# Substitutions in a minibinder against a bacterial FAS1 domain-containing protein

Target, a bacterial FAS1 domain-containing protein: MAQCAKTQNDAAAQAAGYQTIGYHAASNAAKPAKGDIIDVAVGAGSFNTLAAALSAAGLVDTLKTSGPFTVFAPTDAAFAKLPAGTVETLLKPENRAQLISILTYHVVPGKITSNQLLDKVTPATTIQGRKATIDGRNGRVTVNGVAVIAADVGASNGVIHVIDTVLMPPAPKHH

Starting minibinder: MEKEYKEFWKMLEEFPPDDPFVRFMKFLLKEFRKAEEEMSDEEKREMFELFMDMIIEYRENYREDKEEEEEEEEEEED

This is the structural model for those sequences.
Amino acid sequence: MAQCAKTQNDAAAQAAGYQTIGYHAASNAAKPAKGDIIDVAVGAGSFNTLAAALSAAGLVDTLKTSGPFTVFAPTDAAFAKLPAGTVETLLKPENRAQLISILTYHVVPGKITSNQLLDKVTPATTIQGRKATIDGRNGRVTVNGVAVIAADVGASNGVIHVIDTVLMPPAPKHH
Amino acid sequence: MEKEYKEFWKMLEEFPPDDPFVRFMKFLLKEFRKAEEEMSDEEKREMFELFMDMIIEYRENYREDKEEEEEEEEEEED
């Protein structure tokens, strides 16, 4: 009986960072969103390079709008796979247009969960304007061959799918 | 430049106003309009070219998707 009264203090438990009985252990589904896509990505602690890039591009407030958006979020490890100096170069003001192009290629208008992607190939038009190929066959999801390593991370204005490699927009058909 | 912003806005009004792309682009254009005084003429031209390319590419895919939907709604005649 005494333990039932403590379940009404879940806000204090969440502030302390521990799980309540049955709250986290009973569900493998995406957690309720604590905020918008930016808040969720910042709060996770693994997207520091992405956050810096979005800030340099001037896209933070844009991605806090109502959307909904689907974001394929590369981790800090994903950015580390780029050649040395690449991120630093993209963050320069003279390269801001290229940075926006790359970052908006990671954003799809609308909310696309993994359930909608499994067992088929989905051509998705990104905010950048060109399509990315989402392959949900064989029990996994890839975007242009890049692995989604965690899917359906919920946010108030959309959904985040975590990827292990930075997506690059297709080269123009002509230079 | 004021003319380019008006052109972009008109192009975006060709879409449903609740399209997340439209909301994204309208907000983005407003943010860049506020920041343009801090940008060189070259940076501004690159940015406007980028936004034009984004809107044109999205529009072509939007038109393609609508045409595919209309074709899928047709029934075979027997």

All structures were computer models, and all effects on binding were predicted from them rather than measured.

## Tyr58 to Trp

Changing Tyr58 to Trp, in the binder's third helix, was predicted to impair binding. Tyrosine had rested against the target's Pro109 and Thr125, whereas tryptophan kept only Thr125. The binder's Pro20 and Phe21 also lost contacts, suggesting that the larger ring disturbed the fit. The starting design remained the incumbent, the best so far.

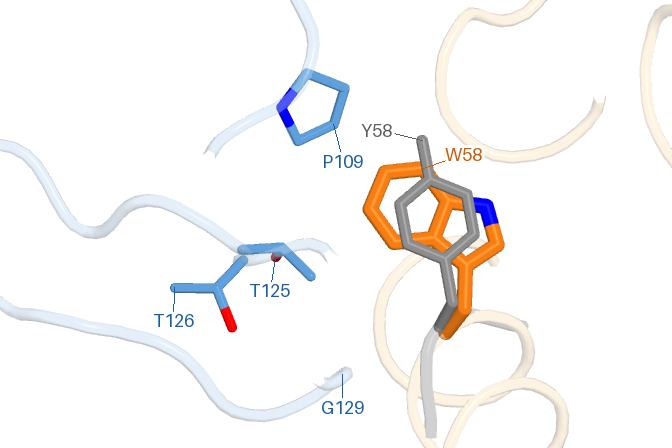
Tyr58 to Trp near Pro109 and Thr125, with the old side chain in gray, the new one in orange and target residues in blue. In every panel, a dashed line is a polar contact in that particular model; the text follows the consensus of the predictions, so the two can differ.

## Pro20 to Ile

With Pro20 to Ile, in the second helix, computed binding went up. Both residues touched the target's Gly67, Pro68, Phe69 and Pro109. Elsewhere, the binder's Tyr58 gained a contact, while Phe21 and Phe24 each lost one. These shifts did not clearly explain the gain, though isoleucine may have filled the largely nonpolar patch better or suited the helix better. This design became the incumbent, and Ile20 was carried forward.

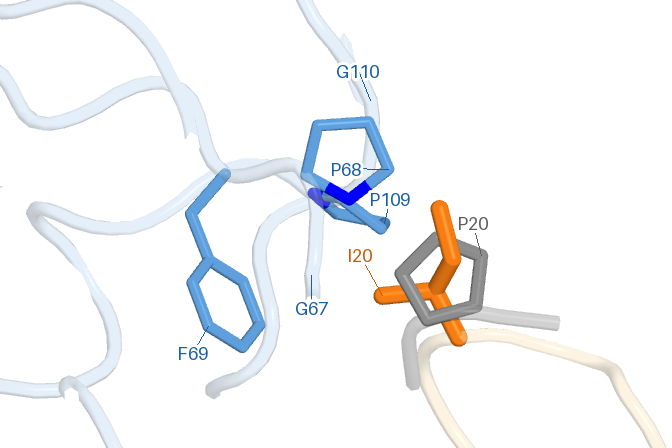
Pro20 to Ile, with the target's Gly67, Pro68, Phe69 and Pro109.

## Ile20 to Glu

The design with Ile20 to Glu was inferior by the score. Glutamate retained the target's Pro68 and Pro109 but lost Gly67 and Phe69, and the binder's Arg23 lost its hydrogen bond to the target's Ser66. A carboxylate is costly to remove from water, and this patch probably offered little in return. Ile20 stayed.

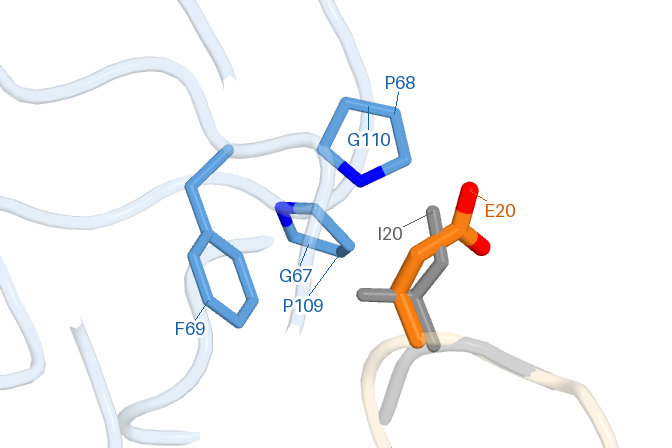
Ile20 to Glu beside the target's Gly67, Pro68, Phe69 and Pro109.

## Met54 to Lys

Predicted affinity fell sharply with Met54 to Lys, in the third helix. Methionine had nestled against the target's Thr104, Ile127 and Gln128, but the lysine design could not be placed reliably on the target. Both side chains are long and flexible, so lysine's charge, in a site suited to a nonpolar group, was a plausible cause. Met54 was kept.

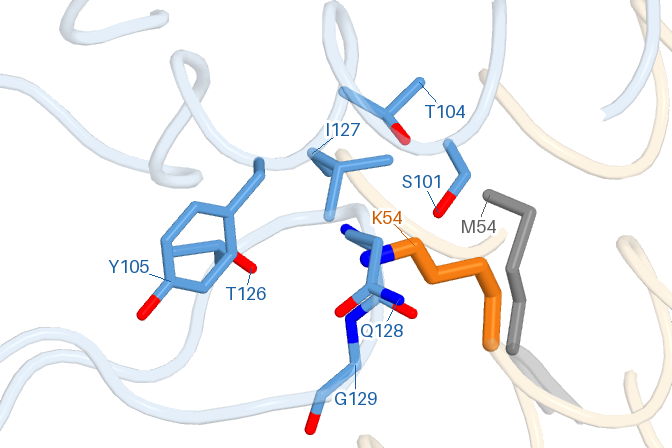
Met54 to Lys, overlaid on the incumbent's pose near the target's Thr104, Ile127 and Gln128.

## Arg23 to Thr

Arg23 to Thr, in the second helix, reduced predicted binding. Arginine had hydrogen-bonded to the target's Ser66 and to the backbone of Gly67, both in a loop. Threonine only grazed Ser66, apparently too short to replace those bonds. The binder's Phe27 also lost touch with the target's Asp61 and Thr65. The incumbent stood.

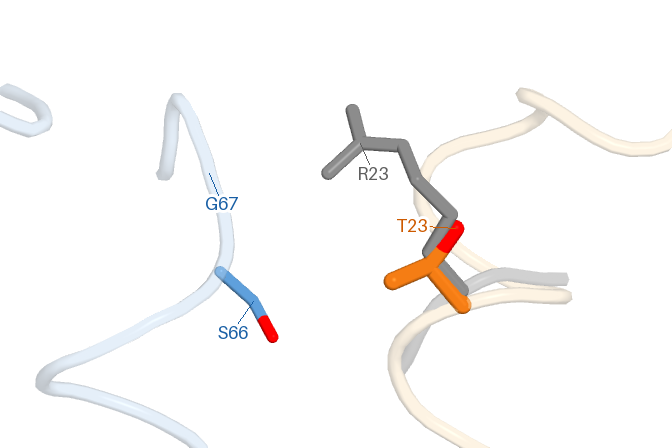
Arg23 to Thr beside the target's Ser66 and Gly67.

## Phe24 to Arg

Computed binding dropped steeply with Phe24 to Arg, one position along the same helix. The phenyl ring had lain among the target's Thr62, Phe69, Thr104 and Ile127, and with arginine no dependable binding arrangement emerged. This uncharged, largely hydrophobic site probably could not compensate for burying a guanidinium group. Phe24 was retained.

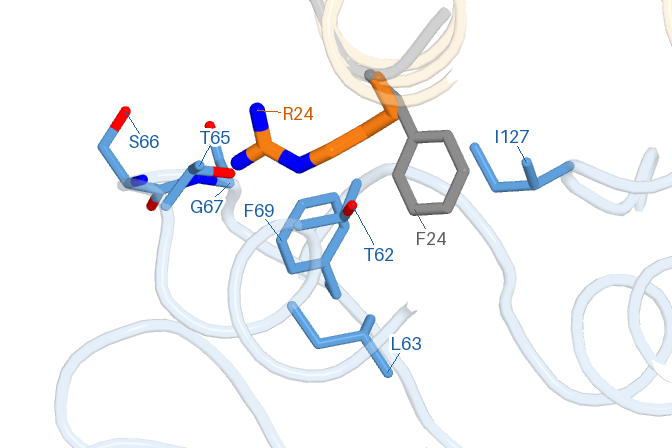
Phe24 to Arg, superimposed on the incumbent's pose among the target's Thr62, Phe69 and Ile127.

## Leu50 to Phe

The substitution Leu50 to Phe, in the third helix, was predicted to impair binding severely. Both side chains met Ala97, Ile100 and Ser101 on a target helix, and the binder's Met47 even added a contact with the target's Arg96. The contacts therefore did not explain the loss, although a rigid ring may have fitted poorly between the helices. Leu50 stayed.

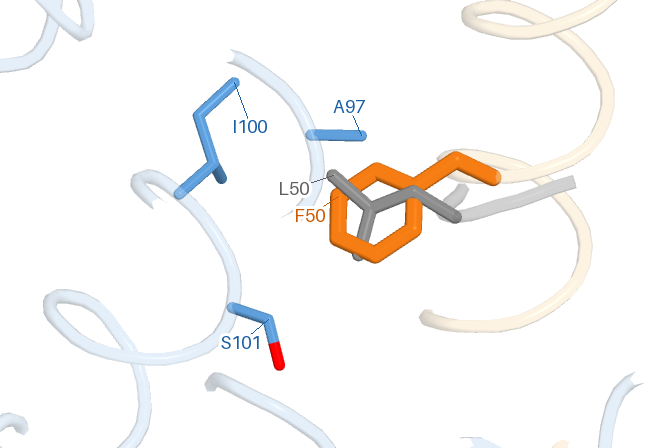
Leu50 to Phe against the target's Ala97, Ile100 and Ser101.

## Tyr58 to Arg

Predicted affinity fell with Tyr58 to Arg. In the incumbent, tyrosine spanned the target's Pro109, Thr125, Thr126 and Gly129. Arginine engaged only Thr125, though it added a hydrogen bond to that residue's backbone. Like tryptophan, it gave up Pro109, suggesting that tyrosine's broad coverage of this surface mattered. Tyr58 was kept.

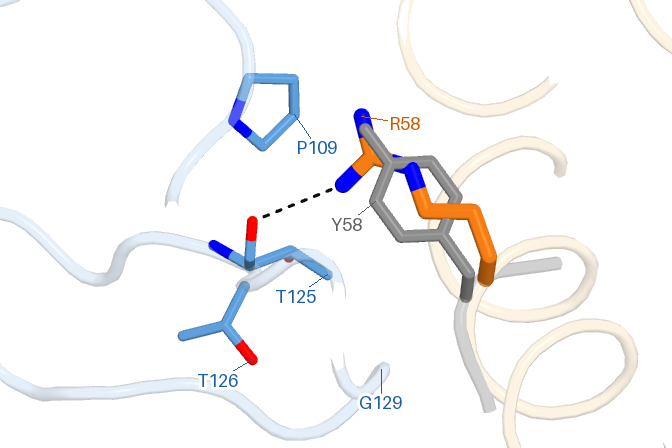
Tyr58 to Arg, with the target's Pro109, Thr125, Thr126 and Gly129.

## Phe27 to Met

Predicted binding was essentially unchanged by Phe27 to Met, in the second helix. Methionine covered the same target residues as phenylalanine: Asp61, Thr62 and Thr65. This polar surface seemed to accept either large nonpolar side chain, with no need for an aromatic ring. The substitution was not carried forward.

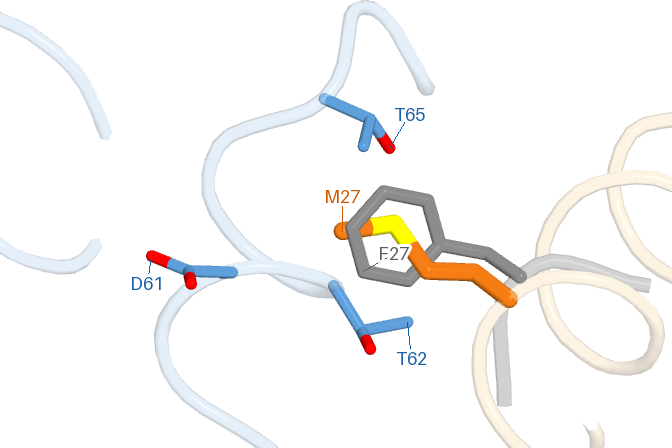
Phe27 to Met beside the target's Asp61, Thr62 and Thr65.

## Glu57 to Asp

The design with Glu57 to Asp, in the third helix, was superior by the score. In the incumbent, glutamate had touched the target's Gly129, Arg130 and His174, forming a salt bridge with Arg130 and a hydrogen bond with His174. Aspartate, one methylene shorter, kept only simple contact with Gly129 and Arg130.

Those losses did not explain an improvement, but a new salt bridge appeared between the binder's Glu60 and the target's Lys173. The shorter side chain may have let the target's C-terminal tail settle differently. This design became the incumbent, carrying Ile20 and Asp57.

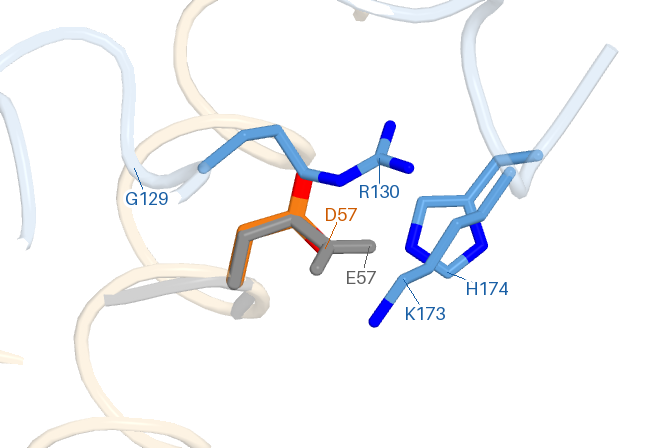
Glu57 to Asp, with the target's Gly129, Arg130, Lys173 and His174.

## Met54 to Leu

Met54 to Leu greatly reduced predicted binding. Leucine kept the target's Gln128 but lost Thr104 and Ile127, both of which methionine had reached. Hydrophobicity alone was apparently not enough. Together with the lysine result, this suggested that the site favored a chain that was long and unbranched as well as uncharged. Met54 stayed.

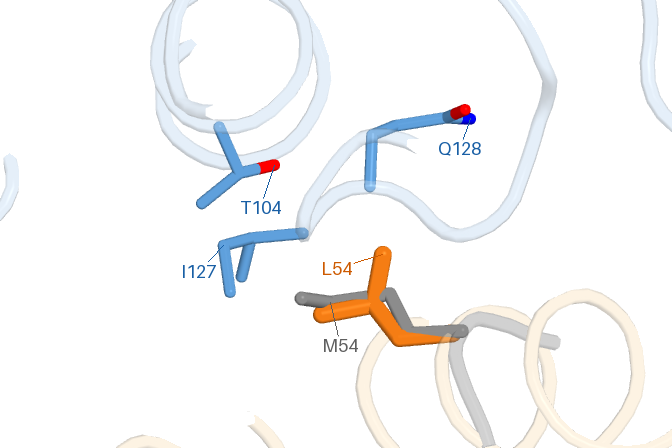
Met54 to Leu near the target's Thr104, Ile127 and Gln128.

## Leu28 to Pro

Computed binding went down with Leu28 to Pro, in the second helix. Proline preserved leucine's contact with the target's Leu59 and added Thr62, to which the backbone of the binder's Phe24 now also hydrogen-bonded. The added contacts did not account for the decline. Proline lacks the amide hydrogen that would normally bond to residue 24, so it may have distorted the helix. Leu28 was retained.

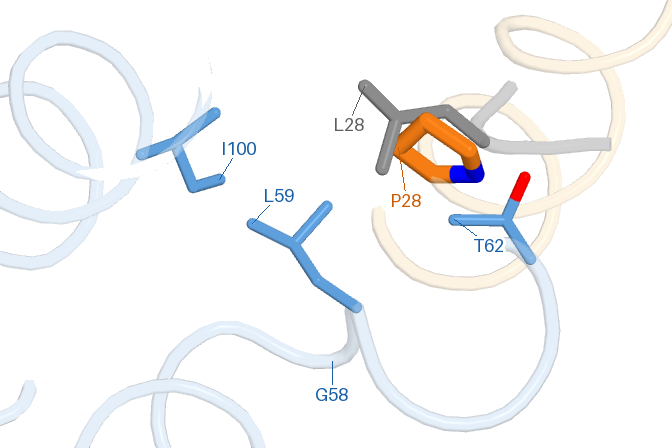
Leu28 to Pro beside the target's Leu59 and Thr62.

## Phe24 to Trp

The design with Phe24 to Trp was far inferior by the score. Phenylalanine had fitted among the target's Leu59, Thr62, Phe69, Thr104 and Ile127, whereas modelling found no convincing complex with tryptophan. Its larger ring system probably overfilled the site. Considered alongside arginine, it pointed to tight limits on both size and polarity. Phe24 was kept.

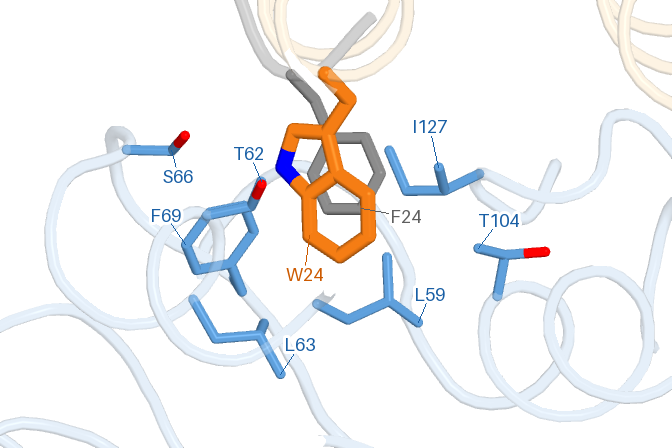
Phe24 to Trp, laid onto the incumbent's pose among the target's Leu59, Thr62, Phe69, Thr104 and Ile127.

## Glu60 to Leu

Predicted affinity fell markedly with Glu60 to Leu, in the third helix. The salt bridge to the target's Lys173 disappeared, and leucine made no lasting contact in its place. The binder's Tyr58 also lost the target's Pro109. The result supported a role for the charge pair, though the accompanying shift may have contributed. The incumbent stood.

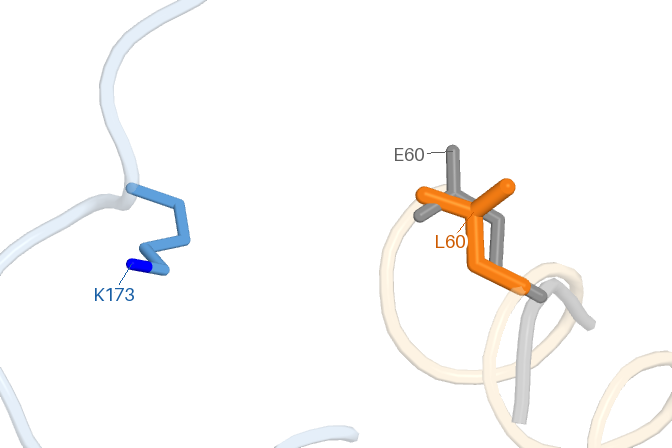
Glu60 to Leu, with the target's Lys173.

## Arg23 to Tyr

Arg23 to Tyr was predicted to impair binding greatly. Arginine's hydrogen bonds to the target's Ser66 and Gly67 were lost, and tyrosine found no consistent partner. The binder's Phe27 again lost the target's Asp61. Neither threonine nor tyrosine had reproduced the bonds despite bearing a hydroxyl, suggesting that arginine's flexible reach and multiple donors suited this loop. Arg23 stayed.

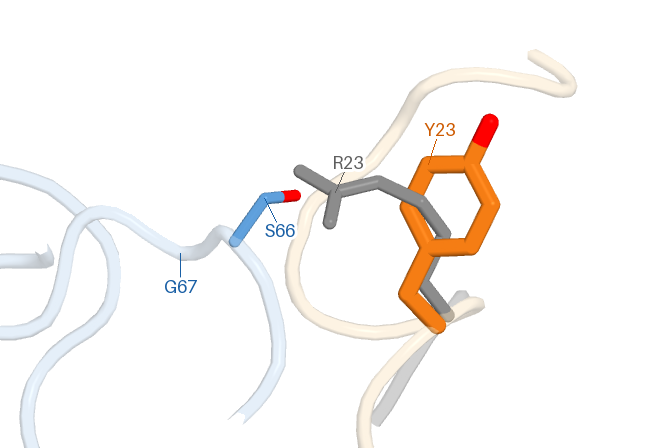
Arg23 to Tyr beside the target's Ser66 and Gly67.

## The resulting design

The best design overall combined Pro20 to Ile and Glu57 to Asp. Its predicted binding was far better than that of the starting design, and its interface was modelled with confidence.

Final sequence: MEKEYKEFWKMLEEFPPDDIFVRFMKFLLKEFRKAEEEMSDEEKREMFELFMDMIIDYRENYREDKEEEEEEEEEEED

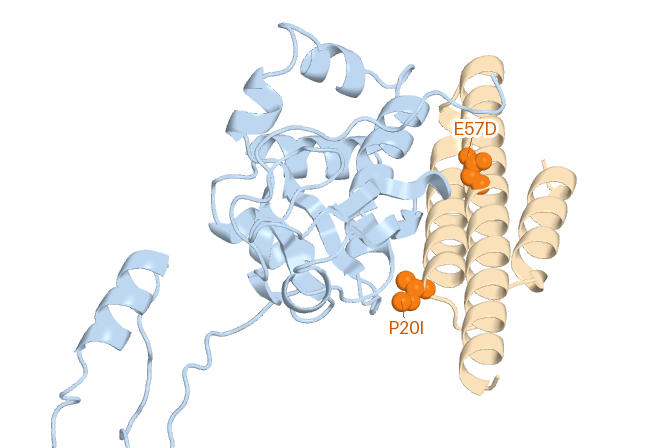
The whole final complex, with the target in pale blue, the binder in pale orange and the substituted side chains Ile20 and Asp57 as orange spheres.

## What the target wants from a binder

The predictions favored closely fitted nonpolar side chains on the binder's second and third helices. Phe24 and Met54, both meeting the target's Thr104 and Ile127, were highly sensitive to substitution, as was Leu50 against the target's Ala97, Ile100 and Ser101. Isoleucine was preferred at binder position 20, against the target's Pro68, Phe69 and Pro109, and tyrosine at 58, bridging Pro109 and Thr125. Position 27 accepted phenylalanine or methionine.

Around these, the predictions favored specific polar partners: arginine at 23 for the target's Ser66 and Gly67, aspartate at 57 beside Arg130, and glutamate at 60 opposite Lys173. The binder's Phe21, Met47, Asn61 and Asp65 also made contacts, but their preferences were untested.

The models argued against charge at binder positions 20, 24, 54 and 58, larger rings at 24, 50 and 58, branched leucine at 54, proline within the helix at 28, and giving up the polar bonds made by 23 and 60.